The target is the bacterial ribosome assembly RNA-binding protein YhbY.

Target sequence: MLTTKQTVKLRSMAMNLKDIFQVGKEGLSHNIIKGIRDAIEAHELVKISVLKTVETPIKEIALDIASQTNSQLVQIIGRNIVLYRASKKRIIKF

Starting nanobody, numbered sequentially along the chain: QVQLVESGGGLVQPGGSLRLSCAASGITFSILAMGWYRQAPGKQRELVARSVIESYTRYADSVKGRFTISRDNDKSTVYLQMNSLKPEDTAVYYCNIIERLTPAGRSTESWGQGTQVTVSS

Predicted complex (target, then binder):
Amino acid sequence: MLTTKQTVKLRSMAMNLKDIFQVGKEGLSHNIIKGIRDAIEAHELVKISVLKTVETPIKEIALDIASQTNSQLVQIIGRNIVLYRASKKRIIKF
Amino acid sequence: QVQLVESGGGLVQPGGSLRLSCAASGITFSILAMGWYRQAPGKQRELVARSVIESYTRYADSVKGRFTISRDNDKSTVYLQMNSLKPEDTAVYYCNIIERLTPAGRSTESWGQGTQVTVSS
């Protein structure tokens, strides 16, 4: 569970991230969910974009990804989703 | 500052094979993703293949089963093995990386100069 201060810090950091995953019309396949989960473990804070061809509301997609990856939804910025989970490496310090 | 050097392009007959290489130097902290895009004359640049965190690979539908992306993290190099080449694969192929510049998460995207692949009889 993130505190308010932790969330503010993560959102500030997210402004400097590039999205590395794109969710398209194929949706949330097992492969992309596994990839996102692995990336969160390696880097803790990850940005995902949702292509305009996807009609599902972005908040619904964001909550679904967060649930399937056991991560926390930090922010939605337009069609970008920011997720966080602390890893054993503790890369991001609060 | 990262620099990307592509090699391996050239002229090949339909059905032939080429292997592209892209070596990255000047990496500050870590590489998040490496990949290949291509641009044919009069067309927009399109994704060919991308490798994210070694465990996730995405291919354009038009190249699935014919192209294989791989990476050698020790050499910061990404490869594209292109088999069963067709005239429609003719394009300039660009290497692309996304790197994390600090442990705290700033990231940036970089592109190579491109290497020409021409498939012609």

Every structure and every effect on binding described here comes from calculation, not from measurement.

## Mutant 1: T102N

T102N leaves predicted binding essentially unchanged. Neither threonine nor asparagine at this CDR3 position makes steady contact with YhbY, so the starting nanobody remains the template.

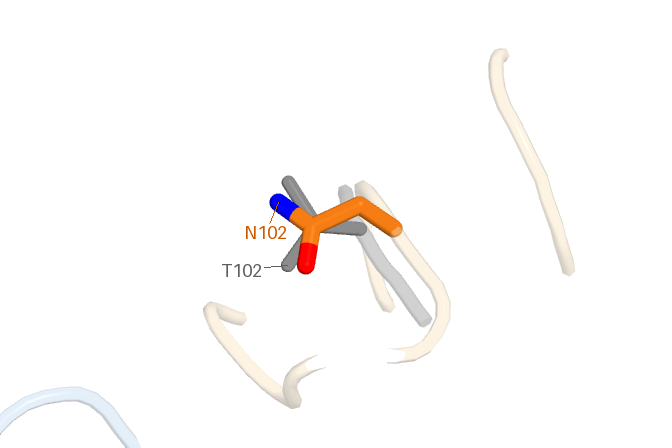
T102N, with no target residue near enough to draw; in all close-ups the old side chain is gray, the new one orange and target residues blue. Only one of the repeated predictions is pictured each time, with dashes for its possible hydrogen bonds; only those that persist from model to model count as bonds in the text.

## Mutant 2: R50W+R58E

R50W+R58E is strongly disfavored by the calculation. In the template's CDR2, R50 grazes target D19, I20 and Q22, while R58 forms a salt bridge with target E26. The mutant has no reliable docked model. Glutamate might repel E26, or tryptophan might crowd the interface, but the effects cannot be separated.

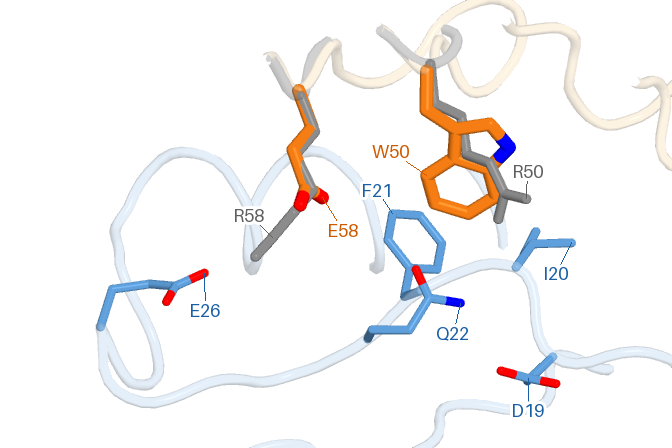
R50W+R58E laid onto the template's pose, with target D19, I20, Q22 and E26.

## Mutant 3: P103M

With P103M, predicted binding is much weaker, and the nanobody cannot be placed with confidence. P103 in CDR3 only brushes target I91, too little contact to explain so large a loss.

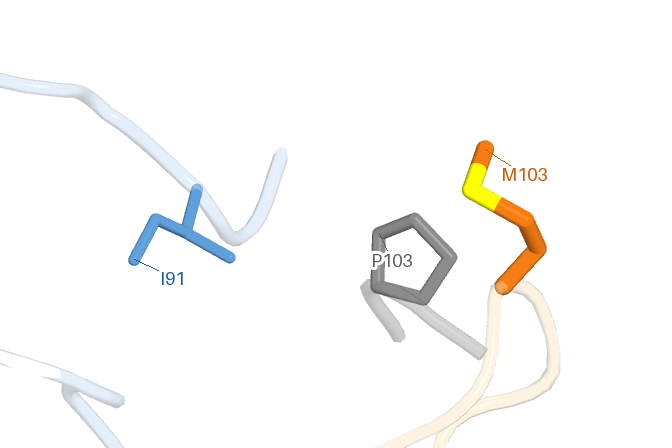
P103M beside target I91.

## Mutant 4: I53W+I98D+S107W

I53W+I98D+S107W comes out far behind in the prediction, without a dependable pose. I53 in CDR2 normally rests against the target helix at D38 and A39. In CDR3, I98 lies against target K18 and I20, while S107 touches L17 and hydrogen-bonds to the backbone of N16 and K18. Added bulk or a charge beside I20 could each be responsible.

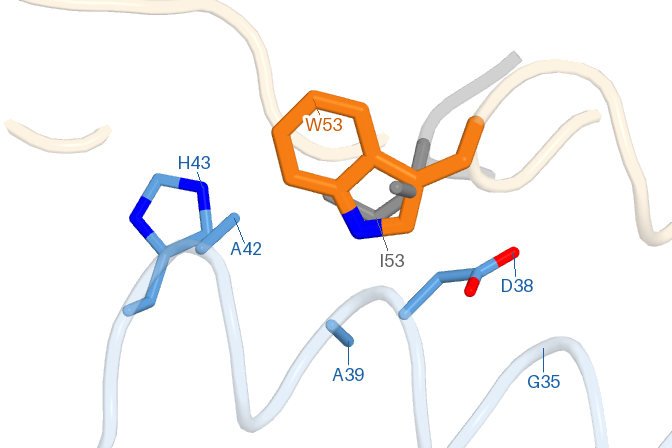
I53W with target G35, D38, A39, A42 and H43.

## Mutant 5: G105M

G105M scores about level with the template. The CDR3 glycine hardly reaches YhbY, whereas methionine settles against hydrophobic target M13 and I92. Elsewhere, nanobody E109 gains a salt bridge to target K18, and nanobody R100 loses its hydrogen bond to the target H43 backbone. Gains and losses may cancel, and the template stands.

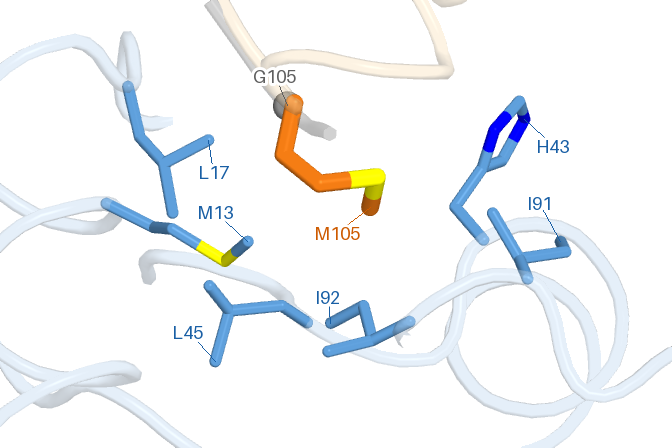
G105M with target M13, L45, I91 and I92.

## Mutant 6: R100T

R100T makes little difference to predicted binding. The CDR3 arginine hydrogen-bonds to the backbone of target H43 and L45, while the shorter threonine just skims H43. Those bonds appear dispensable here, though the substitution is not kept.

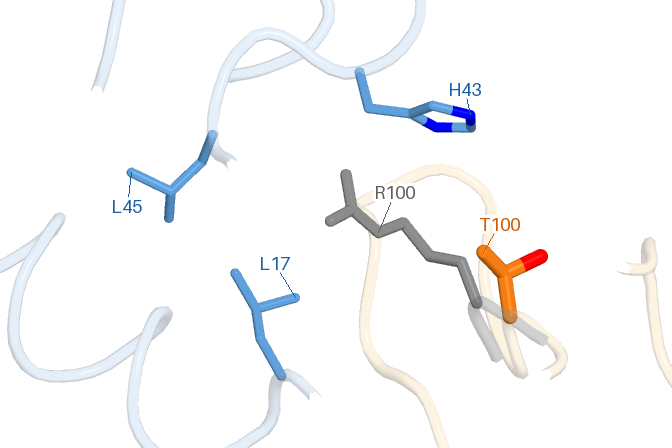
R100T with target L17, H43 and L45.

## Mutant 7: E109D

For E109D, the prediction is much the same as for the template. Aspartate at this CDR3 position forms a salt bridge with target K18, which glutamate only grazes. Solvent-exposed ion pairs often contribute little, which may apply here. E109 stays.

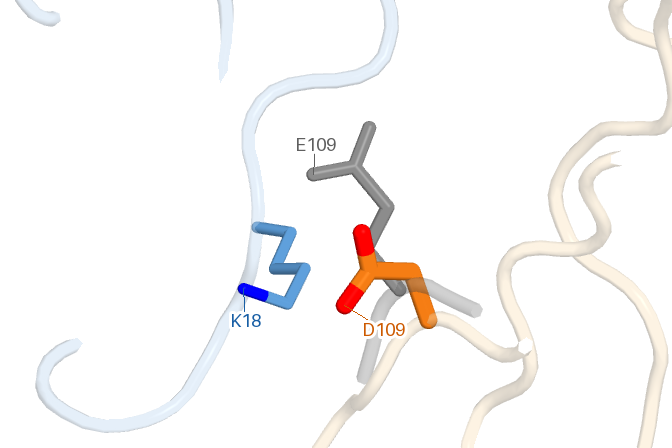
E109D beside target K18.

## Mutant 8: R58W

R58W is predicted to stabilize the complex. This CDR2 position gives up its salt bridge to target E26 and instead lays an indole ring against Q22, on a target strand. Covering that surface is plausibly worth more than an ion pair competing with water. This mutant becomes the template.

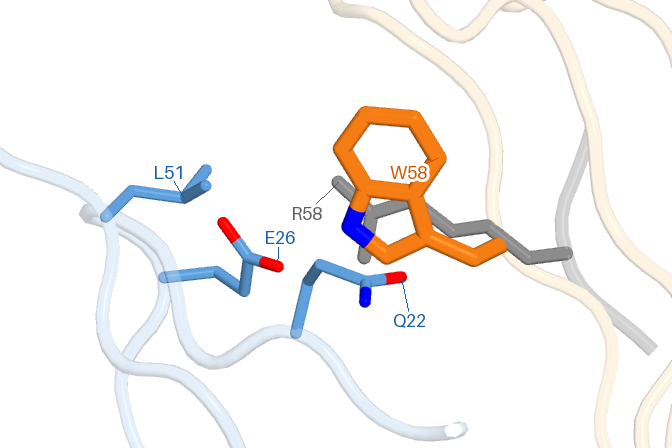
R58W with target Q22, E26 and L51.

## Mutant 9: Y56F+R100G

Y56F+R100G scores far below the new template and yields no trustworthy pose. Y56 in CDR2 sits against target F21, N31, I32 and G35, while R100 contacts target H43 and the L45 backbone. Threonine was tolerated at 100, but glycine could loosen CDR3, so neither that substitution nor the lost tyrosine hydroxyl can be singled out.

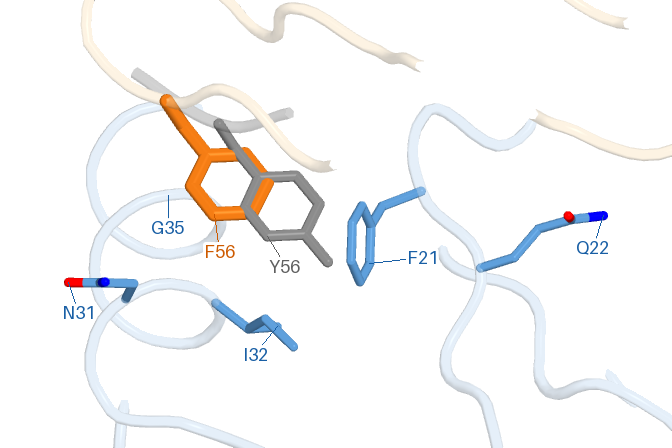
Y56F with target F21, N31, I32 and G35.

## Mutant 10: S30G+Y56L+S107L

Predicted binding falls sharply with S30G+Y56L+S107L, and the docking is uncertain. S30 in CDR1 scarcely meets target H43. Leucine at 56 removes the ring beside target F21, and leucine at 107 adds bulk where CDR3 pairs with the target backbone at N16 and K18. These two are the likelier causes, though neither is isolated.

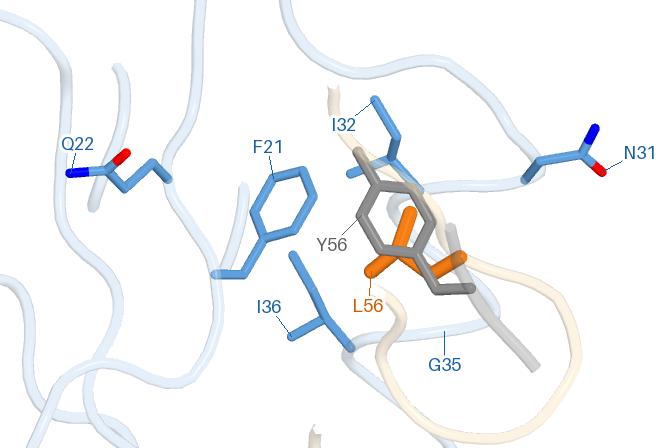
Y56L with target F21, N31, I32 and G35.

## Mutant 11: L32N+I98L+R100K

L32N+I98L+R100K is predicted to destabilize the complex severely, leaving no credible pose. Nanobody L32, in CDR1, and I98 both contact target I20, while L32 and R100 both contact target H43. The CDR3 substitutions are chemically conservative and asparagine is much more polar than leucine, but the combined disturbance of one patch may be what matters.

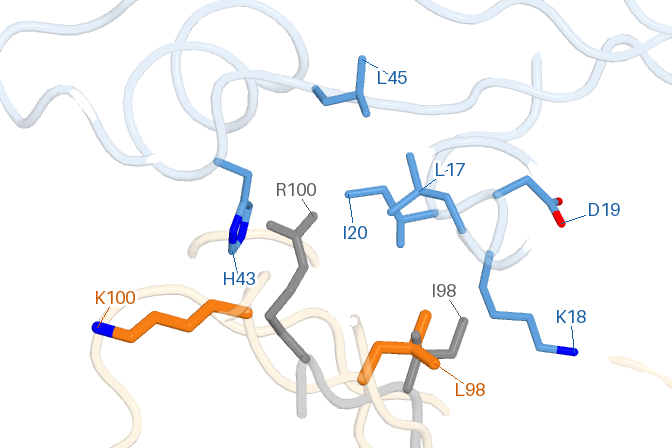
I98L+R100K with target K18, I20, H43 and L45.

## Mutant 12: L32T+T102N+G105M

L32T+T102N+G105M comes out far ahead in the prediction, and all three substitutions enter the template. T32 keeps the leucine's contacts with target I20 and H43. N102 now reaches target I91, and M105 fills a hydrophobic patch formed by target M13, L45, I91 and I92. Nanobody R100 and S107 also gain packing against target L17 and K18, respectively.

T102N and G105M were each neutral on the starting nanobody, and L32T is untested alone. The substitutions may cooperate to seat CDR3 more closely, but none can take the credit individually.

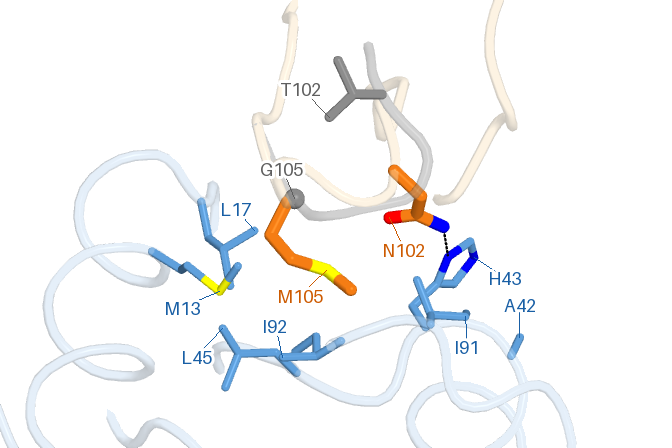
T102N+G105M with target M13, L45, I91 and I92.

## Mutant 13: Y56F

With Y56F alone, predicted binding is weaker. Phenylalanine lies against target F21, N31 and I32 just as tyrosine does, so the contacts do not explain the loss. The hydroxyl seems to matter despite having no identified partner, and Y56 is retained.

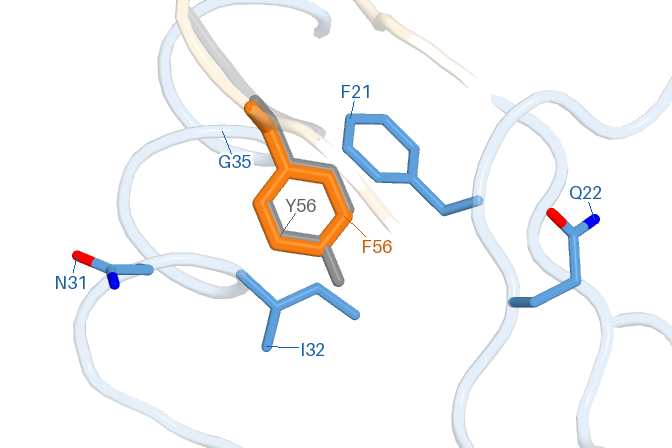
Y56F with target F21, N31, I32 and G35.

## Mutant 14: Y56N+W58F

The calculation heavily disfavors Y56N+W58F. N56 still touches target F21 and hydrogen-bonds to the N31 backbone, but loses the packing against N31 and I32. F58 keeps target Q22 and adds L51. Nearby, nanobody I53 and S55 both lose contact with target D38, suggesting that with these smaller side chains CDR2 sits less well against the helix.

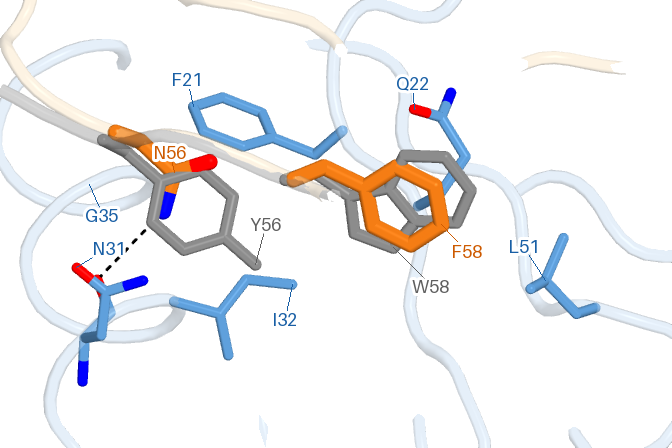
Y56N+W58F with target F21, Q22, N31, I32 and L51.

## Mutant 15: P103K

P103K is roughly neutral in the calculation and is not carried forward. Lysine makes no steady contact, where proline brushed target M13 and I91. Nanobody T32 loses target I20 but hydrogen-bonds to H43, and nanobody N102 picks up H43 and the A42 backbone. Proline is evidently not essential in this template, so loss of its rigidity is a doubtful explanation for the earlier P103M result.

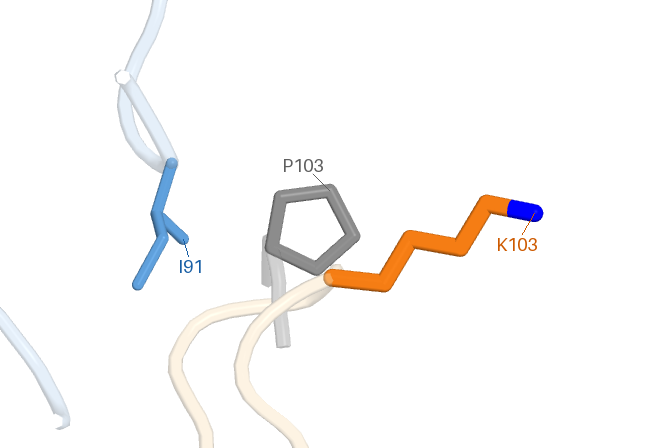
P103K beside target I91.

## Mutant 16: S107D+T108Y

S107D+T108Y scores above the template and replaces it. In CDR3, D107 preserves the serine's backbone hydrogen bonds with target N16 and K18 and its packing against L17 and K18. Position 108 makes no steady contact before or after.

Elsewhere, nanobody R50 gains target I20 as I98 loses it, R100 trades target L17 for a hydrogen bond to the H43 backbone, and S55 loses its bond to target D38. A negative charge near K18 could help, but the contacts offer no clear cause.

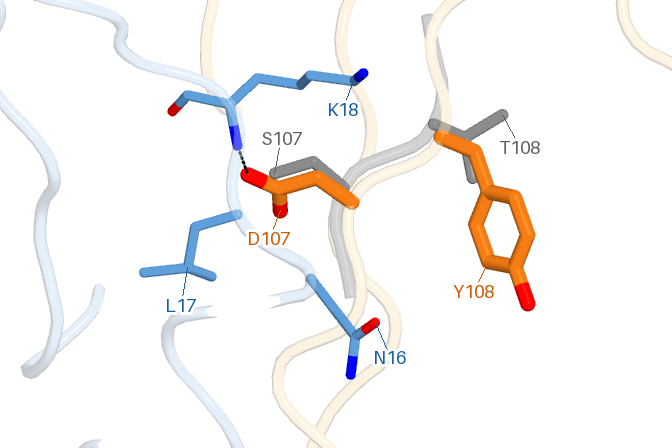
S107D+T108Y with target N16, L17 and K18.

## Mutant 17: Y56K+A104Y

Y56K+A104Y falls well behind in the prediction, with no convincing pose. Lysine puts a flexible, charged chain where the tyrosine ring covered target F21, N31, I32 and G35. Tyrosine at 104 adds bulk to CDR3 where alanine grazed target M13. Either could contribute, and neither is kept.

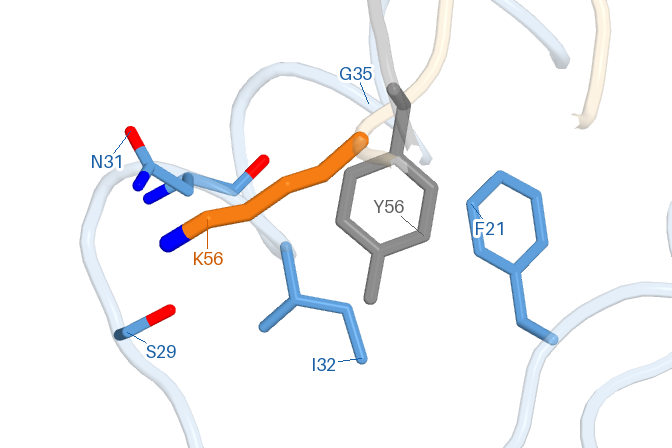
Y56K laid onto the template's pose, with target F21, N31, I32 and G35.

## The overall best design

Mutant 16 is the best design, carrying L32T+R58W+T102N+G105M+S107D+T108Y. Its predicted binding is much stronger than the starting nanobody's, and its interface is modelled with confidence.

Final sequence: QVQLVESGGGLVQPGGSLRLSCAASGITFSITAMGWYRQAPGKQRELVARSVIESYTWYADSVKGRFTISRDNDKSTVYLQMNSLKPEDTAVYYCNIIERLNPAMRDYESWGQGTQVTVSS

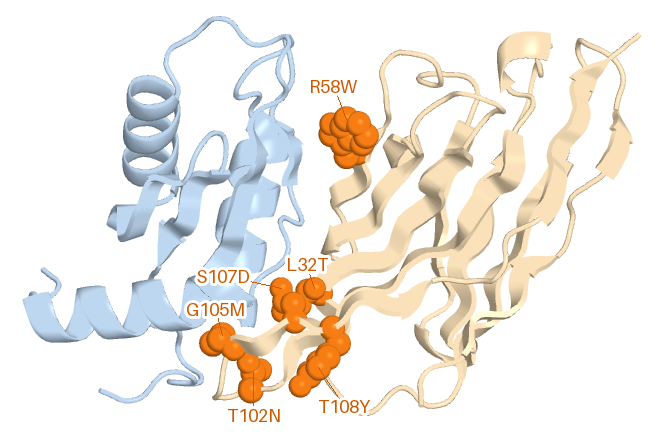
The final complex, with YhbY pale blue, the nanobody pale orange and the substituted side chains as orange spheres.

## What YhbY wants from a binder

In CDR2, the predictions favor tyrosine at 56, against target F21 and the helix at N31, I32 and G35, and tryptophan over arginine at 58, against target Q22. Aliphatic V52 and I53 extend this surface across target I20, F21, D38 and A39, with CDR1 T32 contacting I20 and H43.

In CDR3, the favored combination has a flexible hydrophobic methionine at 105 in the target's M13, L45, I91 and I92 patch, with N102 alongside, although neither helps alone on the starting nanobody. At 107, a small polar or acidic residue is compatible with backbone pairing at target N16 and K18.

Salt bridges appear secondary. The final model has them from nanobody E109 to target K18, and from framework D61 and K64 to target K25 and E26, but gaining one through E109D brings no predicted benefit.

Above all, the predictions argue against replacing Y56: every mutant that does so scores lower, even with phenylalanine alone. Methionine at 103 is also disfavored on the starting nanobody. Bulky residues at 50, 53, 104 or 107 and simultaneous changes around target I20 deserve caution, though that evidence comes only from combined substitutions.